Engineer: The starting design is a 69-residue helical minibinder against an alphaproteobacterial 2-amino-4-hydroxy-6-hydroxymethyldihydropteridine pyrophosphokinase.

Target: MILLGLGSNLTGGVYDSPQAVLMAALAQMADRGIHVEKLSPFYETEPVPKSDQPWFVNAVAAVTTDLAPRSLLKTLHDIEENLGRSRRIRWEARIIDLDILAYDDKILPSEDVWSEKAEALLPDDIIIPHPRLHERLFVLKPLSDLAPMWRHPVFGDTVDCYIATIEAQGSPGAIRKLDVPNPEKR

Binder: MTEEELRFRGAYLLAAYFNEQDNSEAIAVLFSGPPDAKKVSSKAAILAAEGKLDEAVKLVEDYVEKEKQ

Structure prediction before any mutation:
């Protein structure tokens, strides 16, 4: 199972909401060889640490692709740049973040190197699974909805295990599942 | 509102619906690359954004059924 994280708190160009920015990124994937198989509910999340930034919209997608991990990452960066070009903000804050959360059971660069990630300071290194996914409610909540049986490739724990740990430590910030904008017109 | 924005809003509504149905085949159609699937998903997204969700859902479901045949 190949898992992507999506997040935005910005708008631009023809996109009036972070939700529209996420959907625009997803719509570009098929032409680049990334096929969306599942999409989580969207979540609205408070910036952590708390700040005056707009709240984020986050989601997780399950995809299939023939792209190897590094080629997939480059393709995701190309989508990010394309959306930024639509806003004409190519040298400012990126309007969307696209991350590889997991690529099947792969551990890159290797299990030993991943576990000692403080020493993996090379700028070109790809790190899979994402080194912080197990610490981030804005990833874990949508991932739990999408793939409740998924286990972390390095640690072997379920997503709900990490959610319970984080929530027991106190609330790091508000997070809520985003309802459909107009439920009466479903 | 632009046609592109309507399509994104409609696609979000359809994705939310098909997520609730646990219908991954319909989700795949919404984001498909083949031209006929893109035409179906684009038309369905506009219908959903215009408040015609039942028509939009049927259009996607009919396409999924055709693909199985």
């Amino acid at each position: 199972m190949i898992l992507l994280g999506l997040g935005s708190n910005l708008t631009g160009g023809v996109y009036d909401s972070p939700q529209a920015v996420l959907m625009a990124a997803l719509a570009q994937m098929a032409d680049r060889g990334i096929h969306v198989e599942k999409l989580s509910p969207f979540y609205e999340t408070e910036p952590v640490p708390k700040s005056d930034q707009p709240w984020f919209v986050n989601a997780v997608a399950a995809v299939t692709t023939d792209l190897a991990p590094r080629s997939l990452l480059k393709t995701l960066h190309d989508i990010e740049e394309n959306l930024g070009r639509s806003r004409r903000i190519r040298w400012e804050a990126r309007i969307i973040d696209l991350d590889i959360l997991a690529y099947d059971d792969k551990i890159l660069p290797s299990e030993d190197v991943w576990s000692e990630k403080a020493e993996a300071l090379l700028p070109d290194d790809i790190i899979i699974p994402h080194p912080r996914l197990h610490e981030r409610l804005f990833v874990l909540k949508p991932l739990s909805d999408l793939a409740p049986m998924w286990r972390h490739p390095v640690f072997g724990d379920t997503v709900d295990c990490y959610i319970a740990t984080i929530e027991a430590q106190g609330s790091p910030g508000a997070i809520r599942k985003l309802d459909v904008p107009n439920p009466e017109k479903r | 509102m632009t046609e592109e924005e309507l399509r994104f809003r409609g696609a979000y509504l359809l994705a939310a619906y098909f997520n609730e149905q646990d219908n991954s085949e319909a989700i795949a159609v919404l984001f498909s690359g083949p031209p006929d699937a893109k035409k179906v998903s684009s038309k369905a997204a506009i219908l959903a954004a215009e408040g015609k969700l039942d028509e939009a859902v049927k259009l996607v479901e009919d396409y999924v059924e055709k693909e199985k045949q």

How does it sit?

Analyst: Structures and binding outcomes here are computed predictions, not measurements. The binder's first helix lays F8 and Y12 against target M23, and L13 and A16 against target P181 and V180. On its second helix, F31 meets target M23, L26, V36 and L39. Binder N19 hydrogen-bonds to the target backbone at L39, and binder K38 pairs with target D31.

Engineer: Would F8->L leave it binding any differently?

Analyst: Yes, more strongly in the prediction. Leucine keeps phenylalanine's contacts with target Y15, M23 and A24 and adds A20. A branched aliphatic group probably fits this helical surface better than a flat ring. This becomes the running best.

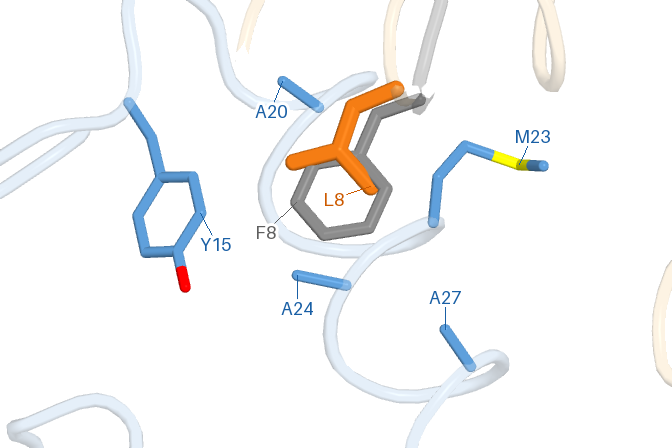
Binder F8->L beside target Y15, A20, M23 and A24, with the old side chain gray, the new one orange and target residues blue. These views use one predicted model apiece and draw its polar contacts as dashes; the text goes by what most predictions agree on, which may be fewer bonds.

Engineer: Does L8->V with K38->R improve or worsen binding?

Analyst: The pair is predicted to worsen it. Valine trades target Y15 and A24 for Q19, and arginine loses lysine's salt bridge to target D31. The pose shifts, giving binder Y12 backbone hydrogen bonds to target F42 and L178, evidently too little compensation. This step cannot apportion blame, and neither mutation stays.

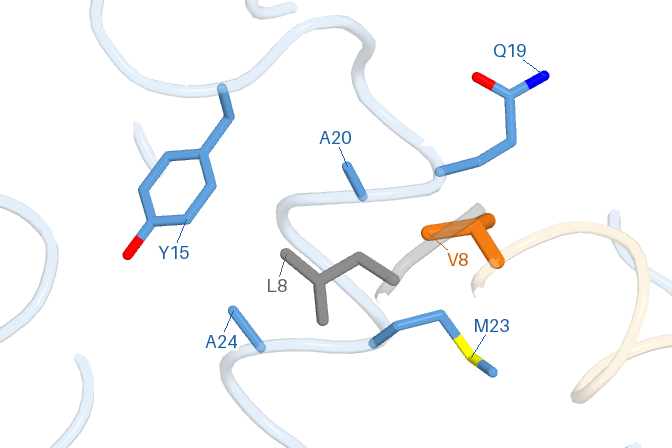
Binder L8->V near target Y15, Q19, A20, M23 and A24.

Engineer: Does F31->W leave binding unchanged?

Analyst: No, predicted binding drops sharply, and the binder cannot be placed reliably. Phenylalanine sits among hydrophobic target M23, L26, V36 and L39, where a double ring may be too bulky. F31 stays.

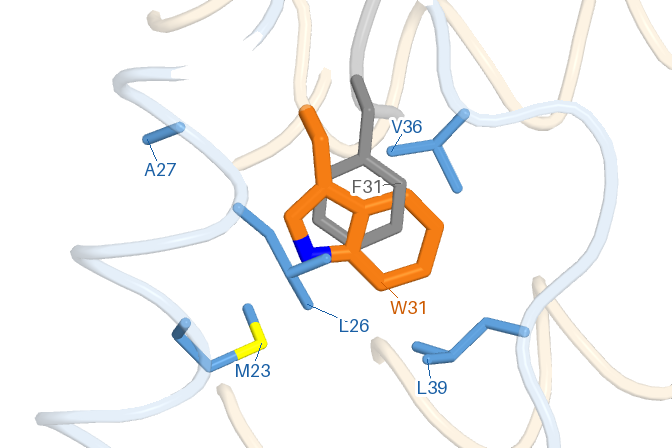
Binder F31->W with target M23, L26, V36 and L39.

Engineer: What's the likely effect of L13->Y?

Analyst: Likely no real change. Both side chains rest on target P181, and the ring and hydroxyl find no further partner. The running best keeps leucine.

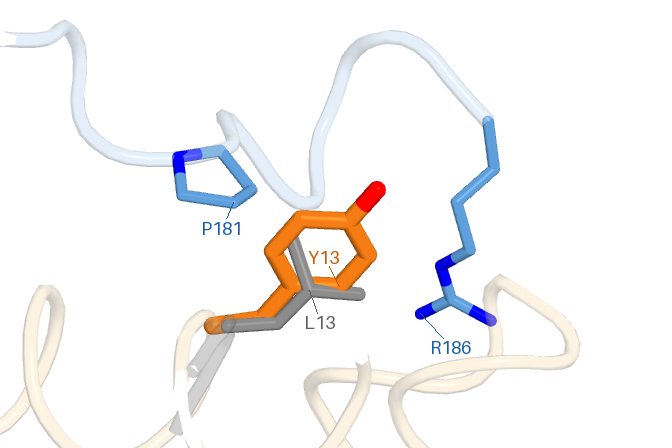
Binder L13->Y near target P181 and R186.

Engineer: Does F31->Y compromise recognition of the target?

Analyst: Yes, severely in the prediction, again leaving no trustworthy placement. Tyrosine adds only a hydroxyl, but burying one without a partner is costly. Together with tryptophan, it suggests that the hollow around target L26 and V36 resists extra size or polarity. Phenylalanine remains.

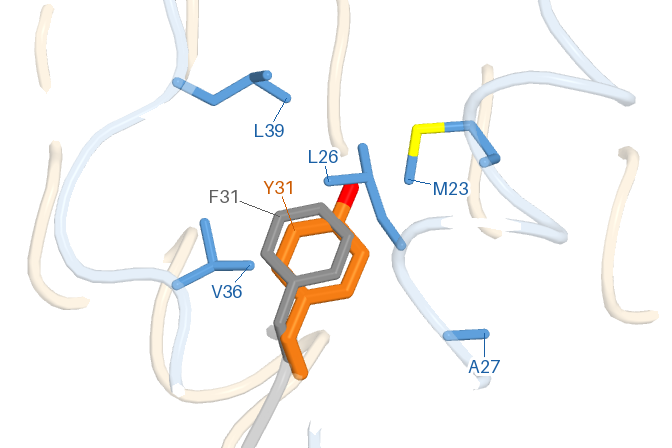
Binder F31->Y with target M23, L26, V36 and L39.

Engineer: Would A11->K bind any differently from the running best?

Analyst: Yes, it is expected to bind more weakly. Either residue only grazes target M23, and binder L53 even gains contact with target P181, so the contacts don't explain the loss. Alanine is retained.

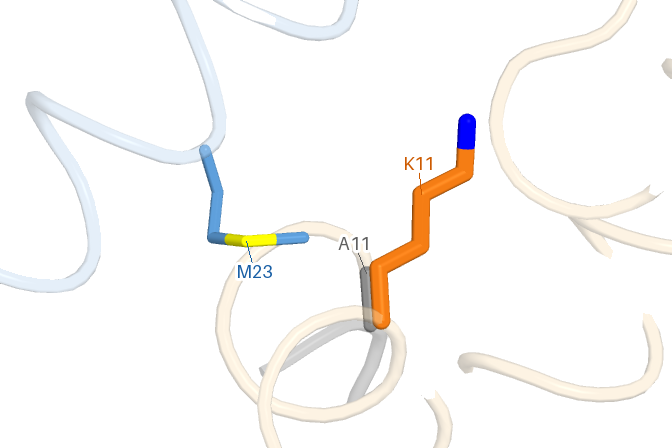
Binder A11->K beside target M23.

Engineer: Can you tell me whether L8->V alone improves or worsens binding?

Analyst: It worsens predicted binding. Valine holds target A20 and M23 but loses Y15 and A24, presumably because it is a carbon shorter. So it hurts even without the arginine, and leucine stays.

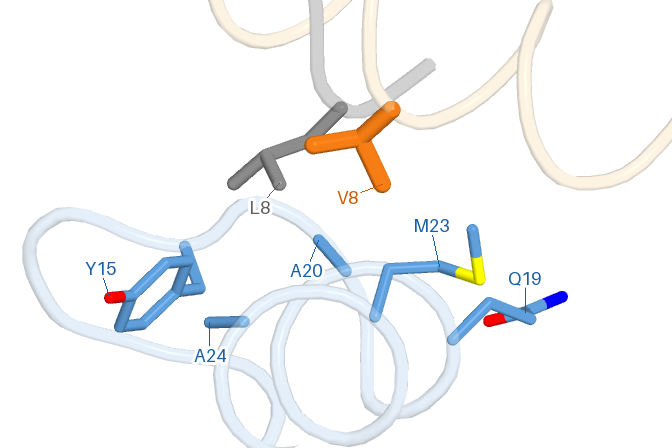
Binder L8->V amid target Y15, A20, M23 and A24.

Engineer: Does E50->K leave binding unchanged?

Analyst: No, computed binding rises greatly. Neither residue at this third-helix position touches the target consistently. Elsewhere, binder A11 settles onto target M23 and binder N19 onto target P41. Reversing the charge might alter long-range attraction or the binder's own helix packing, but the contacts leave the cause open. This is the new running best.

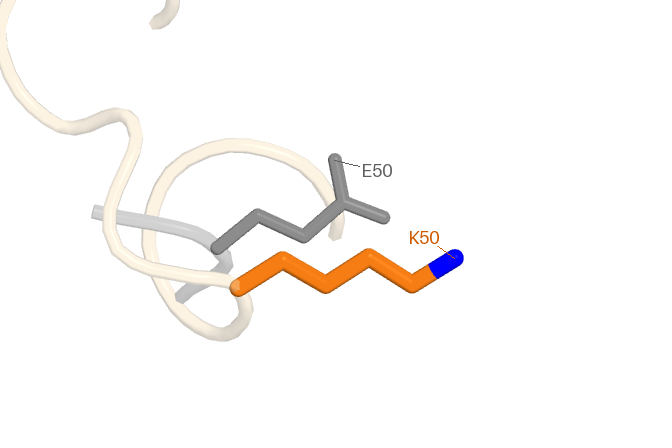
Binder E50->K, with no target residue near enough to draw.

Engineer: What's the likely effect of A16->Q?

Analyst: Likely a large loss in binding. Alanine now lies against target P181, whereas glutamine meets V180 and makes no hydrogen bond. Binder A11, Y17 and N19 lose their contacts with target M23, P183 and S40, respectively. The longer side chain seems poorly accommodated in this setting, and is not kept.

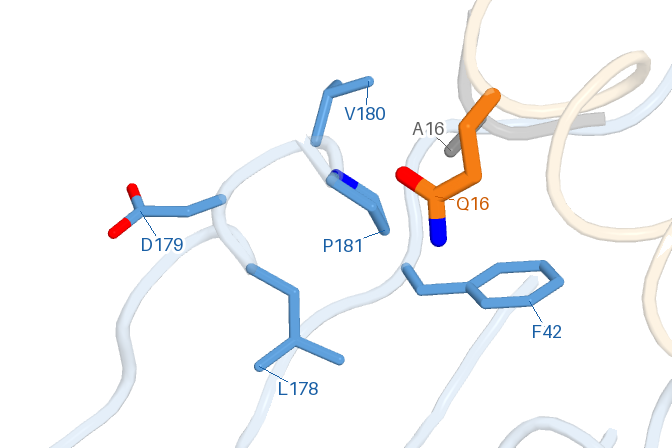
Binder A16->Q near target F42, L178, V180 and P181.

Engineer: Does A16->Q with A28->R compromise recognition?

Analyst: Yes, predicted recognition suffers. The pose moves, and glutamine leaves target P181 for P41, hydrogen-bonding to the backbone of L39 and S40. Where alanine only brushed target V36, arginine reaches H35 and forms a salt bridge with E37. But binder A11, Y12 and N19 each lose a contact, and the new polar links apparently don't make up for the rearrangement. Both are dropped.

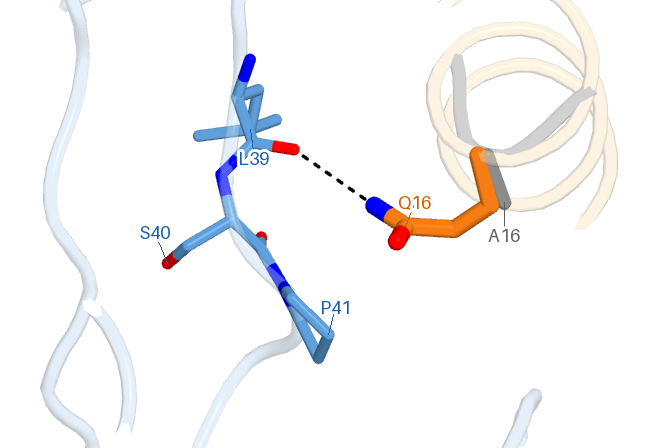
Binder A16->Q by target L39, S40 and P41, with the old binder laid onto the new pose.

Engineer: Would A16->Q with S24->N bind differently from the running best?

Analyst: No, essentially no differently as modelled. Glutamine keeps target P181 and adds F42, while asparagine rests on target K38, which serine hardly reached. Binder L8 loses target A20, and binder A11 loses M23. Gains and losses may cancel, and the running best stands.

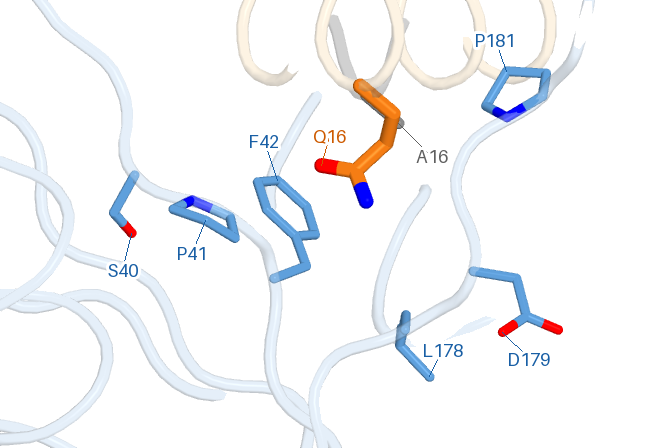
Binder A16->Q near target P41, F42 and P181.

Engineer: Does A16->Q with N19->A improve or worsen binding?

Analyst: It improves predicted binding. Glutamine keeps target P181, adds P41 and F42, and hydrogen-bonds to the backbone of F42 and L178. Alanine gives up asparagine's hydrogen bonds to target L39 and S40 but still touches S40 and P41. Salt bridges also appear from binder R9 to target D16 and from binder E20 to target K177.

Positions 16 and 19 lie about a helical turn apart, so shrinking one may let the other settle. Without N19->A alone, the credit belongs to the pair, and both enter the running best.

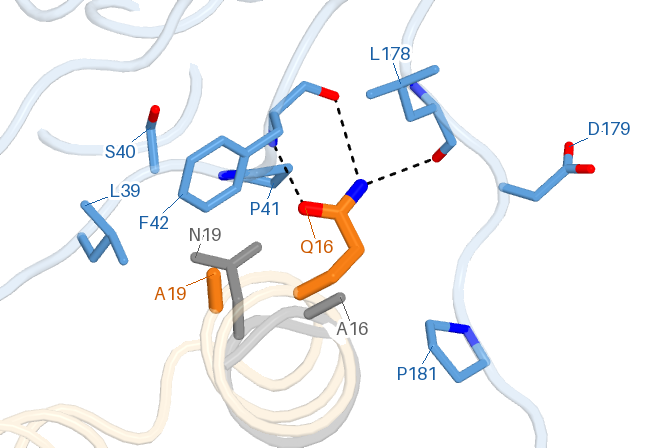
Binder A16->Q and N19->A beside target S40, P41, F42, L178 and P181.

Engineer: Does Y12->R leave binding unchanged?

Analyst: No, predicted binding falls steeply. Arginine touches the same target residues, Q19, M23 and F42, so the contacts alone don't show why. Plausibly, a flexible charged chain is a poor substitute for a ring against methionine and phenylalanine. Tyrosine stays.

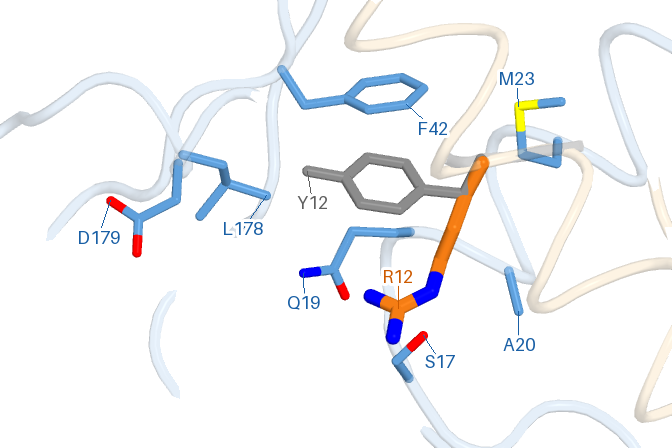
Binder Y12->R among target Q19, M23 and F42.

Engineer: What's the likely effect of Q16->H?

Analyst: Likely no real change. Histidine preserves both backbone hydrogen bonds, to target F42 and L178, and adds packing against L178 and V180. Either polar side chain seems able to serve here, and glutamine is retained.

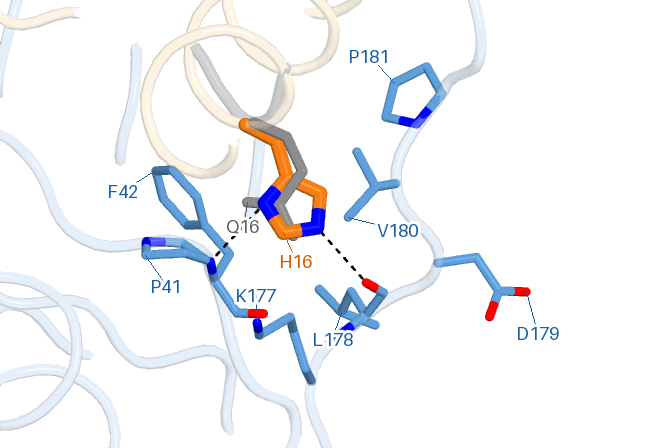
Binder Q16->H with target P41, F42, L178, V180 and P181.

Engineer: Does S24->N by itself compromise recognition?

Analyst: No, predicted recognition is unaffected. Serine skims target E37 and K38, while asparagine lies against K38, a contact that appears to add little. Serine stays.

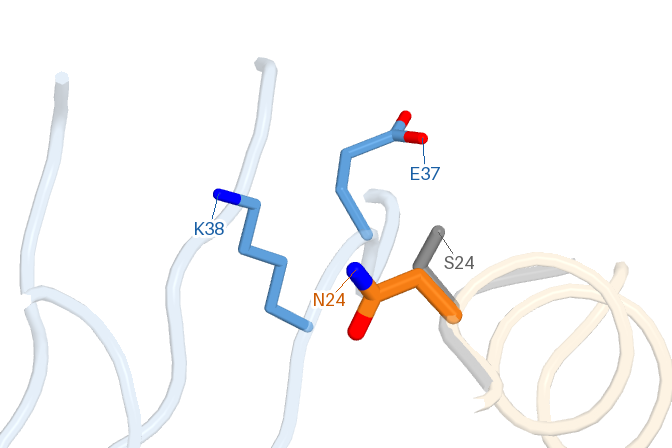
Binder S24->N near target E37 and K38.

Engineer: Which design comes out best overall?

Analyst: The one carrying F8->L, E50->K, A16->Q and N19->A. It is predicted to bind far better than the start, with a confidently modelled interface.

Final binder: MTEEELRLRGAYLLAQYFAEQDNSEAIAVLFSGPPDAKKVSSKAAILAAKGKLDEAVKLVEDYVEKEKQ

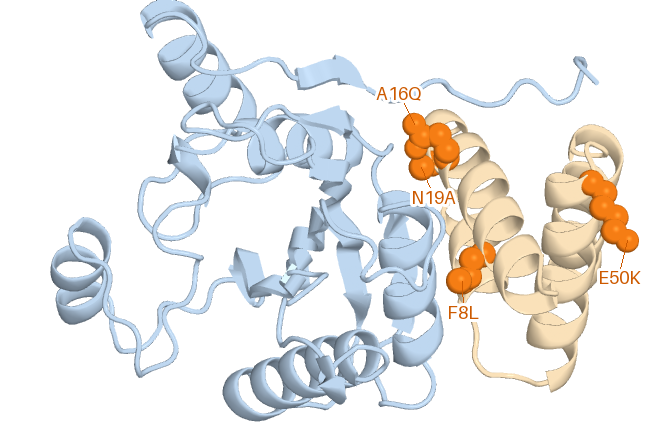
The final complex, with the target pale blue, the binder pale orange and side chains changed from the start as orange spheres.

Engineer: What does this target want from a binder?

Analyst: The predictions favor hydrophobic side chains of the proper shape around target M23: leucine at binder position 8, tyrosine at 12 and phenylalanine at 31. They favor glutamine or histidine at 16, bonding to the target backbone at F42 and L178, with alanine at 19. Lysine is strongly preferred to glutamate at 50, though it makes no consistent contact. Salt bridges to target D16, D31, K38, K177 and R186 accompany this core, and binder positions 13 and 24 tolerate the swaps tried.

On these predictions, avoid valine at binder position 8, lysine at 11, arginine at 12, tryptophan or tyrosine at 31, and glutamine at 16 as a lone replacement for alanine.